Q: A phenylalanine on a loop stands out at this site on acylphosphatase from Halobacillus.

The target sequence is: MENRQITVHGRVQGVGFRAATKQIADQIGVNGWVKNQPDGTVLIEAEGKHEKMDEFIKQIDHGPTPFSKVEALDIEDNREMNHHKKFKVVH

The starting 93-residue minibinder is: SLLEEIRRAEPSDADRVIRASRRYLAEKIREAPSAARQQALQAVDEVYEDESLSPEEKYEQLKRNLENLLEAAREKGFASVAETVEEILSVMN

Structure prediction before any mutation:
């Protein structure tokens, strides 16, 4: 089980990206949250099994949505689990 | 019509504008690819769901989201999405 913070750069706000991210997380089985940031990026906290986390990050990096464009991901490993029970969109 | 409902509404009636915009968008883009349709509707829904915004802030956020969606739809070649969003924007103040 891992917990990572992911900062997503690109055309990722105002185009339904957060809702799409939740759908991917639910399909893969990753918990956490996704939030728009004031600087135009999207912040994700994700936790789950290593293989599920790798698949989740791969799908986000690929640009999973027709109207968004992911230009970069900044990934930080967290040392502590927060024990999220689901994945949710934060406003 | 739904466009006339959007045209008549004030920014203080944001929930009405958001609901009318969503219904119009859903009706007009039925034949767009499923992922594009779903993401376009989600861009509107996230404004409605943001309880941190006042009605006037929701109205401005809706307009900004629709402008971003229009640009993306034109760039990606989703013509029905682009045309519909442009119609909605053309009647907003």
């Amino acid at each position: 089980m891992e917990n990572r913070q992911i900062t997503v750069h690109g055309r990722v706000q105002g185009v339904g990206f957060r809702a799409a991210t939740k759908q991917i997380a639910d399909q893969i089985g990753v918990n956490g949250w996704v939030k728009n940031q004031p600087d135009g990026t999207v912040l994700i906290e994700a936790e789950g099994k290593h293989e599920k986390m790798d698949e989740f990050i791969k799908q986000i990096d690929h640009g999973p949505t027709p109207f968004s464009k992911v230009e970069a991901l900044d990934i930080e490993d967290n040392r502590e689990m927060n024990h999220h029970k689901k994945f949710k969109v934060v406003h | 019509s739904l466009l006339e409902e959007i045209r008549r509404a004030e920014p203080s009636d944001a929930d009405r504008v958001i609901r009318a915009s969503r219904r119009y968008l859903a009706e007009k883009i039925r034949e767009a690819p499923s992922a594009a349709r779903q993401q376009a509707l989600q861009a509107v829904d996230e404004v409605y769901e943001d309880e941190s915004l006042s009605p006037e802030e929701k109205y401005e956020q809706l307009k900004r989201n629709l402008e971003n969606l229009l640009e993306a739809a034109r760039e990606k070649g989703f013509a029905s999405v682009a045309e519909t969003v442009e119609e909605i924007l053309s009647v907003m103040n």

How do they meet?

A: All structures and outcomes here are computed, not measured. That phenylalanine, target F67, lies against binder A36, Q39, L69, A72, F78 and V81. Binder E46 and E75 form salt bridges with target R18 and R11, respectively.

Q: What does the replacement S52Y do?

A: It is predicted to strengthen binding, and this mutant becomes the working design. The loop serine has no steady target contact, and tyrosine only grazes target H91. The benefit may come from a shifted pose, in which binder Q61 hydrogen-bonds to target Q13, and binder E46 and R64 to the target backbone at G14 and P38.

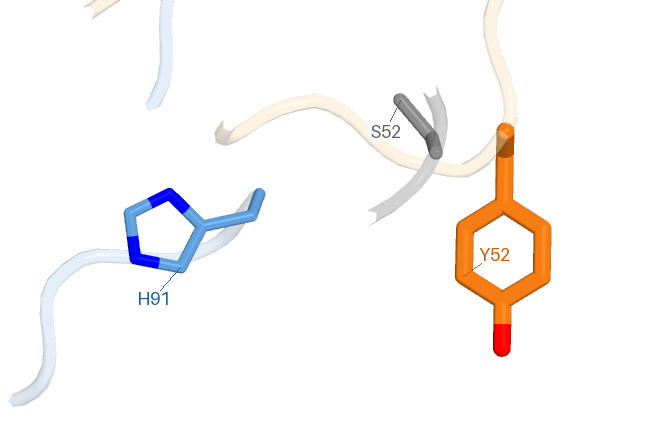
S52Y beside target H91, with the old side chain gray, the new one orange and target residues blue. Only one of the repeated predictions is pictured each time, with dashes for its possible hydrogen bonds; the description keeps to bonds found in a majority of the models.

Q: What about A43Q with N65H?

A: The mutant is a far poorer predicted binder, with no reliable pose. Binder A43 in helix 3 and N65 in helix 4 both rest against target G14, where larger side chains probably lack room.

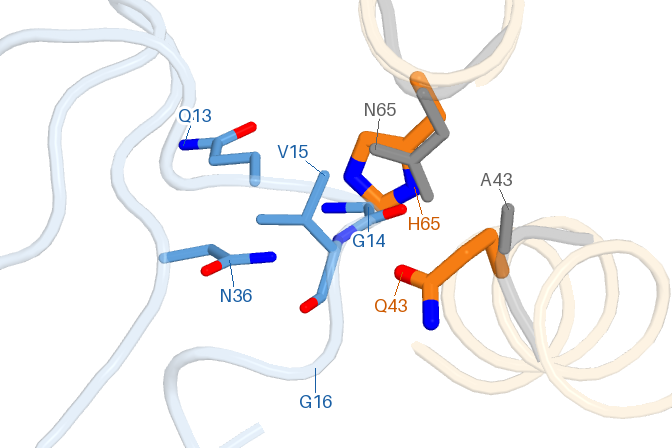
A43Q and N65H with target Q13 through G16 and N36.

Q: And Q39T, in helix 3?

A: It is predicted to weaken binding. Threonine touches target T65 and F67 but loses glutamine's hydrogen bond to the G14 backbone. The binder shifts, giving up the hydrogen bonds that arrive with S52Y, and extra packing around target F67 apparently cannot compensate.

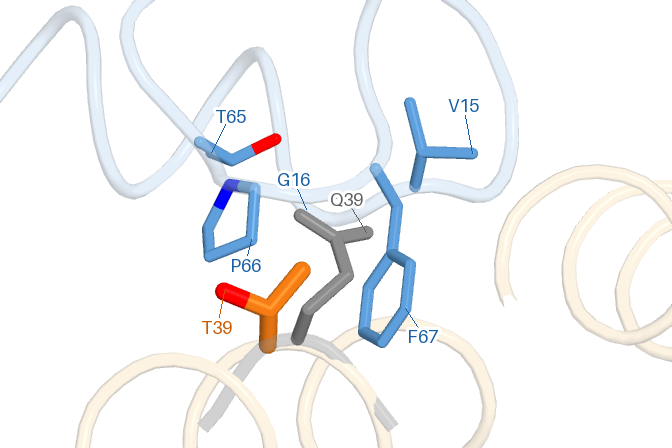
Q39T near target T65 and F67, with the old binder laid onto the new pose.

Q: How does E46V with A72Y fare?

A: It is a poorer predicted binder. Valine in helix 3 loses glutamate's salt bridge to target R18 and hydrogen bond to the G14 backbone. Tyrosine in helix 4 meets target R11 and F67, as alanine does. The lost polar contacts seem the likelier cause, though neither replacement is isolated.

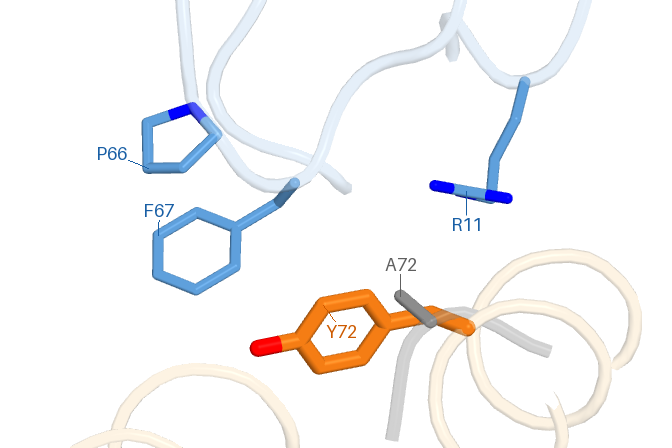
A72Y with target R11, P66 and F67.

Q: Suppose Q39T is paired with N68D?

A: Predicted binding weakens sharply, and no pose is convincing. Binder N68, in helix 4, normally lies against target R11 and hydrogen-bonds to the Q13 backbone. Q39T alone costs less, suggesting that N68D adds harm, perhaps because aspartate's side chain cannot donate a hydrogen bond.

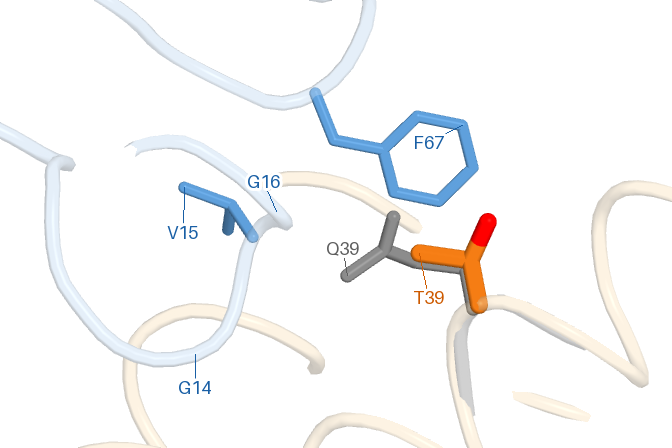
Q39T near target G14 and F67, with the mutant laid onto the earlier pose.

Q: What comes of Q42L with D50G?

A: This is a better predicted binder, so both enter the working design. Leucine in helix 3 settles against target G16, which glutamine only brushes. The loop glycine gives up a salt bridge to target R18, but binder E46 gains hydrogen bonds to R18 and the target's G16 backbone. Either replacement could be responsible.

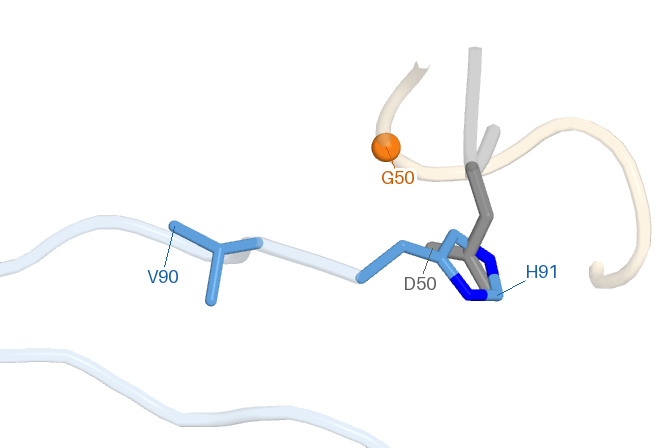
D50G near target V90 and H91, with the old binder laid onto the new pose.

Q: And A32N with Q61E?

A: Together they are predicted to weaken binding. Binder loop position 32 has no steady target contact either way. In helix 4, Q61E trades hydrogen bonds with target Q13 and N36 for a salt bridge with R18. The pose shifts and binder E46 loses its hold on target G14, so the new charge may pull the interface out of register.

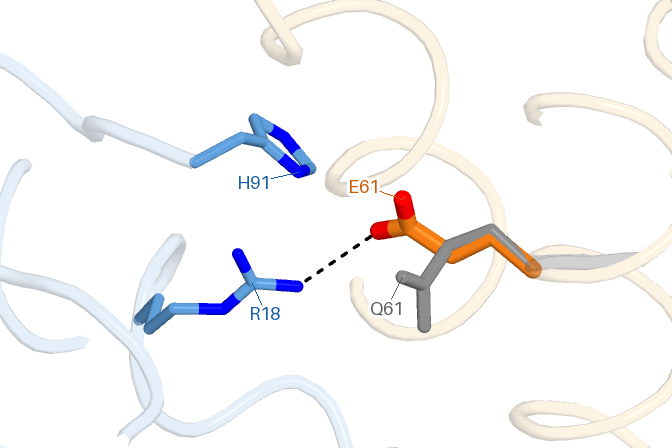
Q61E near target R18 and H91, with the old binder laid onto the new pose.

Q: What happens with Q39H and E46P?

A: They make a much poorer predicted binder that cannot be placed reliably. In the working design, Q39 touches target F67, while E46 engages target G14, G16 and R18. Proline removes that carboxylate and may also distort helix 3, though histidine's share is unknown.

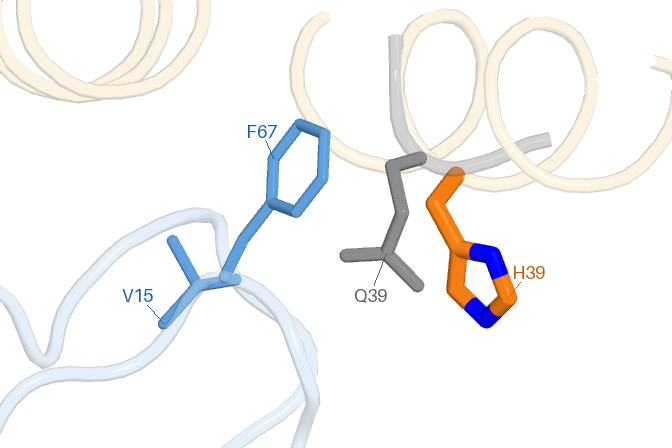
Q39H near target V15 and F67, with the mutant laid onto the earlier pose.

Q: How about E46S with G50Y?

A: Predicted binding weakens. The loop tyrosine gains a hydrogen bond to target N36, but serine only skims target G14 and R18. It is probably too short, besides being uncharged, to replace glutamate's network.

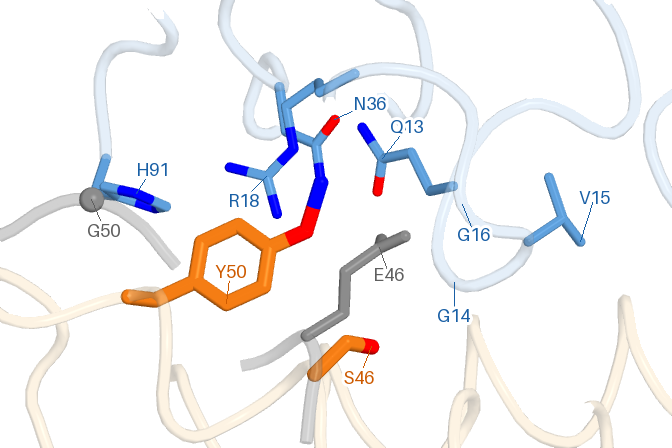
E46S and G50Y with target G14, G16, R18 and N36.

Q: What does Q39Y do alone?

A: It gives a poorer predicted binder. Tyrosine extends the contact from target F67 to V15 and P66, yet binder E46, Q61 and N65 each lose a hydrogen bond. As with threonine, new local packing seems to come at the expense of polar contacts elsewhere.

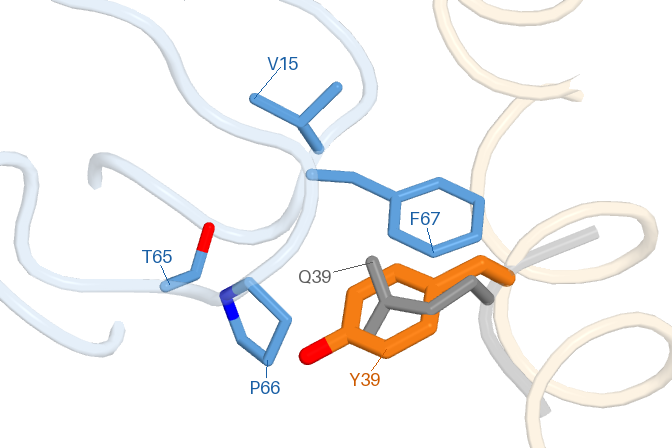
Q39Y with target V15, T65, P66 and F67.

Q: And A43M with N68V?

A: The pair is predicted to weaken binding greatly, leaving no dependable pose. Methionine may crowd target G14, which alanine just reaches, and valine cannot reproduce asparagine's hydrogen bond to the target's Q13 backbone.

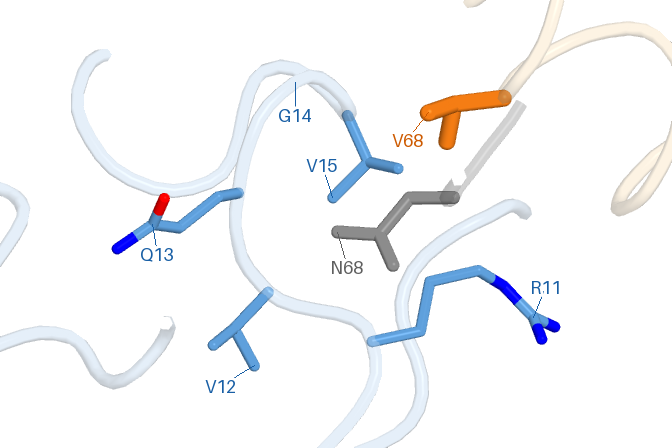
N68V with target R11 through V15.

Q: What about Q39V with L69V?

A: This mutant is a far poorer predicted binder. Binder V39 still touches target F67, but V69 in helix 4 loses leucine's contact with that ring, and binder E46 loses part of its network. The shorter side chains may support the pose less well.

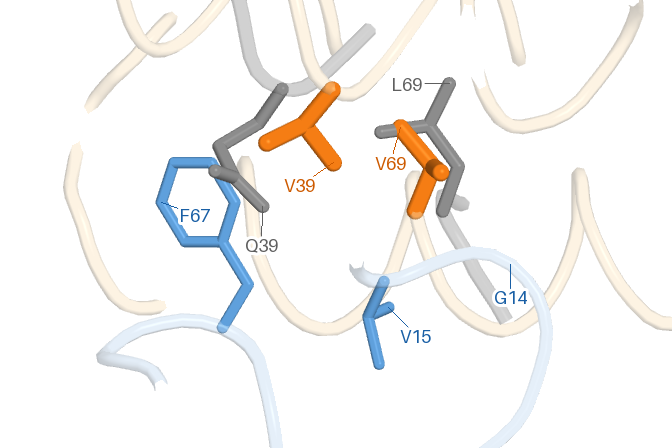
Q39V and L69V with target G14, V15 and F67.

Q: How do N65T and N68Q fare together?

A: Predicted binding is much weaker, with no trustworthy pose. The binder's two asparagines hydrogen-bond to the target backbone at G14 and Q13. Both replacements remain polar, which suggests that reach and shape matter here.

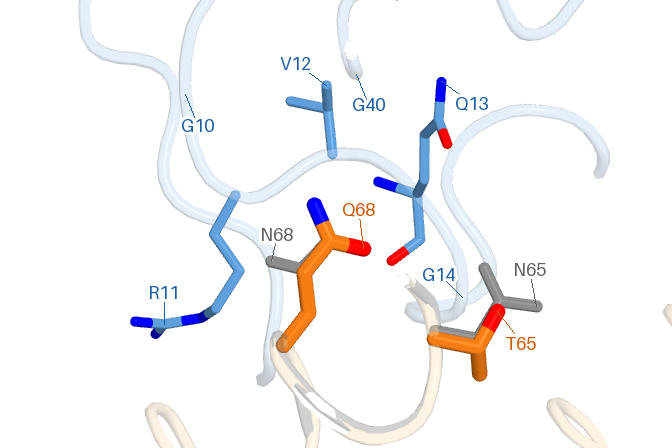
N65T and N68Q near target R11, Q13 and G14, with the mutant laid onto the earlier pose.

Q: And Q61T with R64Q?

A: They yield a far poorer predicted binder whose placement is uncertain. Binder Q61 and R64, on helix 4, both hydrogen-bond to target Q13, and also to target N36 and the P38 backbone, respectively. Shorter side chains probably cannot span those gaps.

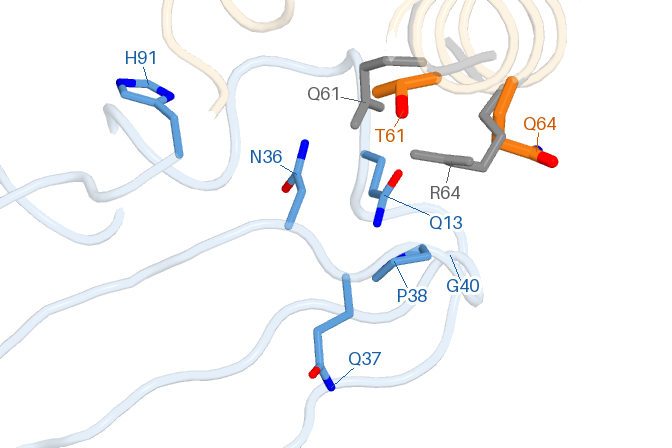
Q61T and R64Q with target Q13, N36 and P38.

Q: What follows from R64D with N93P?

A: They are predicted to weaken binding severely, and no clear pose emerges. Binder N93, at the chain's end, has no steady target contact. Suspicion therefore falls on R64D, which reverses the charge and shortens the side chain that reaches target Q13 and P38.

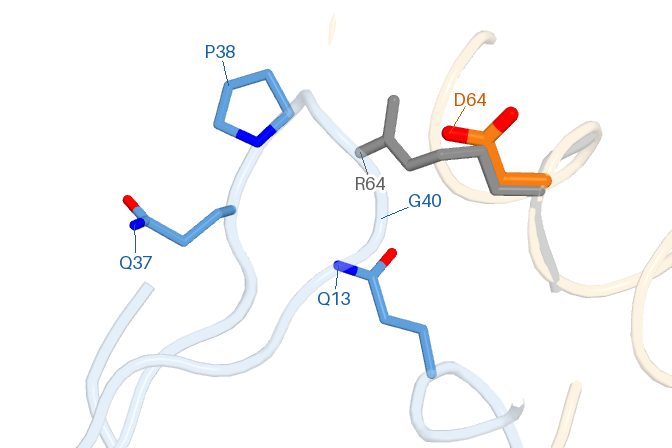
R64D near target Q13 and P38, with the mutant laid onto the earlier pose.

Q: What about A35E with G50D?

A: The mutant is a better predicted binder and becomes the working design. Glutamate in helix 3 lightly touches target P66 and F67, where alanine has no steady contact. Aspartate restores the loop's salt bridge to target R18, while binder E49 leaves R18 and joins Y52 against target H91. The restored bridge may help, but its effect is not isolated.

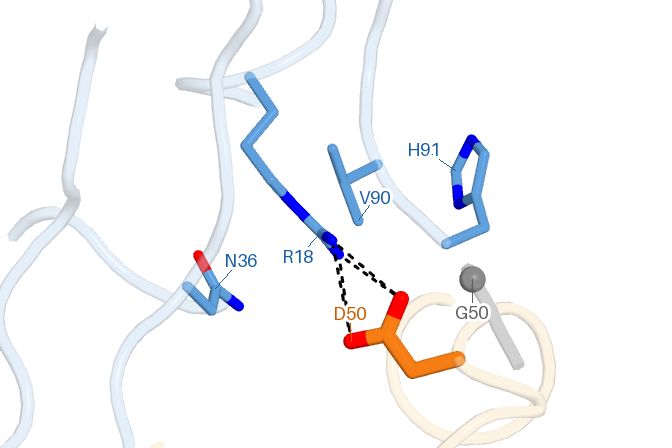
G50D near target R18 and H91, with the old binder laid onto the new pose.

Q: And N68Q by itself?

A: It is predicted to weaken binding greatly. Glutamine still lies against target R11 but loses the hydrogen bond to the Q13 backbone, and binder E75 loses its salt bridge to target K69. One extra methylene apparently puts the amide out of position.

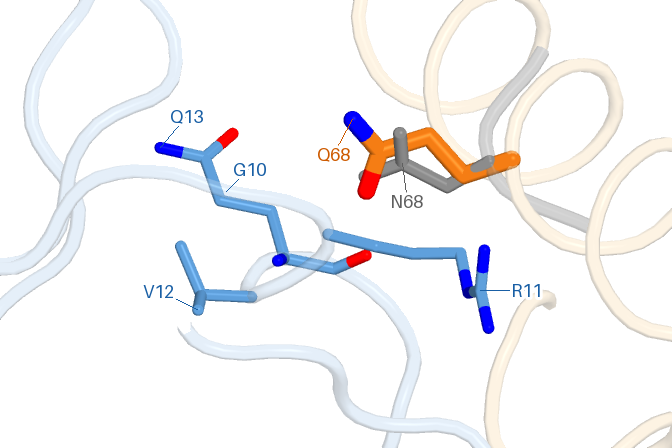
N68Q with target G10 through Q13.

Q: Which design is best overall?

A: The one carrying A35E, Q42L and S52Y, with position 50 back to aspartate. It is a far better predicted binder than the start, with a confidently modelled interface.

Its sequence is: SLLEEIRRAEPSDADRVIRASRRYLAEKIREAPSEARQQALLAVDEVYEDEYLSPEEKYEQLKRNLENLLEAAREKGFASVAETVEEILSVMN

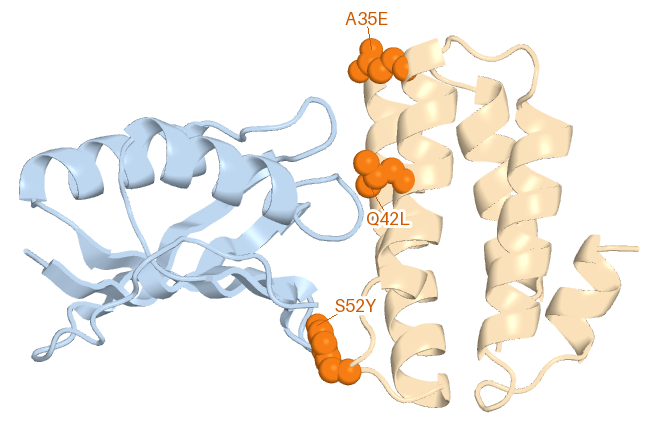
The final complex, with the target pale blue, the binder pale orange and side chains that differ from the start as orange spheres.

Q: What does this target want from a binder?

A: The predictions favor precisely sized polar side chains along the target loop from Q13 to G16. Binder E46, N65 and N68 hydrogen-bond to its backbone, while binder Q61 and R64 reach Q13. The evidence is clearest for asparagine at 68, since the others change only in pairs.

Around that core, they favor acids facing the target's basic residues: binder E46 and D50 at target R18, and binder E71 and E75 at target R11. Binder Q39, L69, A72 and F78 surround target F67, leucine at 42 covers target V15 and G16, and tyrosine at 52 meets target H91.

They disfavor replacing binder Q39 or N68 and, judging from paired replacements, enlarging A43, removing the E46 carboxylate, or shortening Q61, R64 or L69. Extra packing or a new salt bridge tends not to improve predicted binding when it costs hydrogen bonds to the target loop.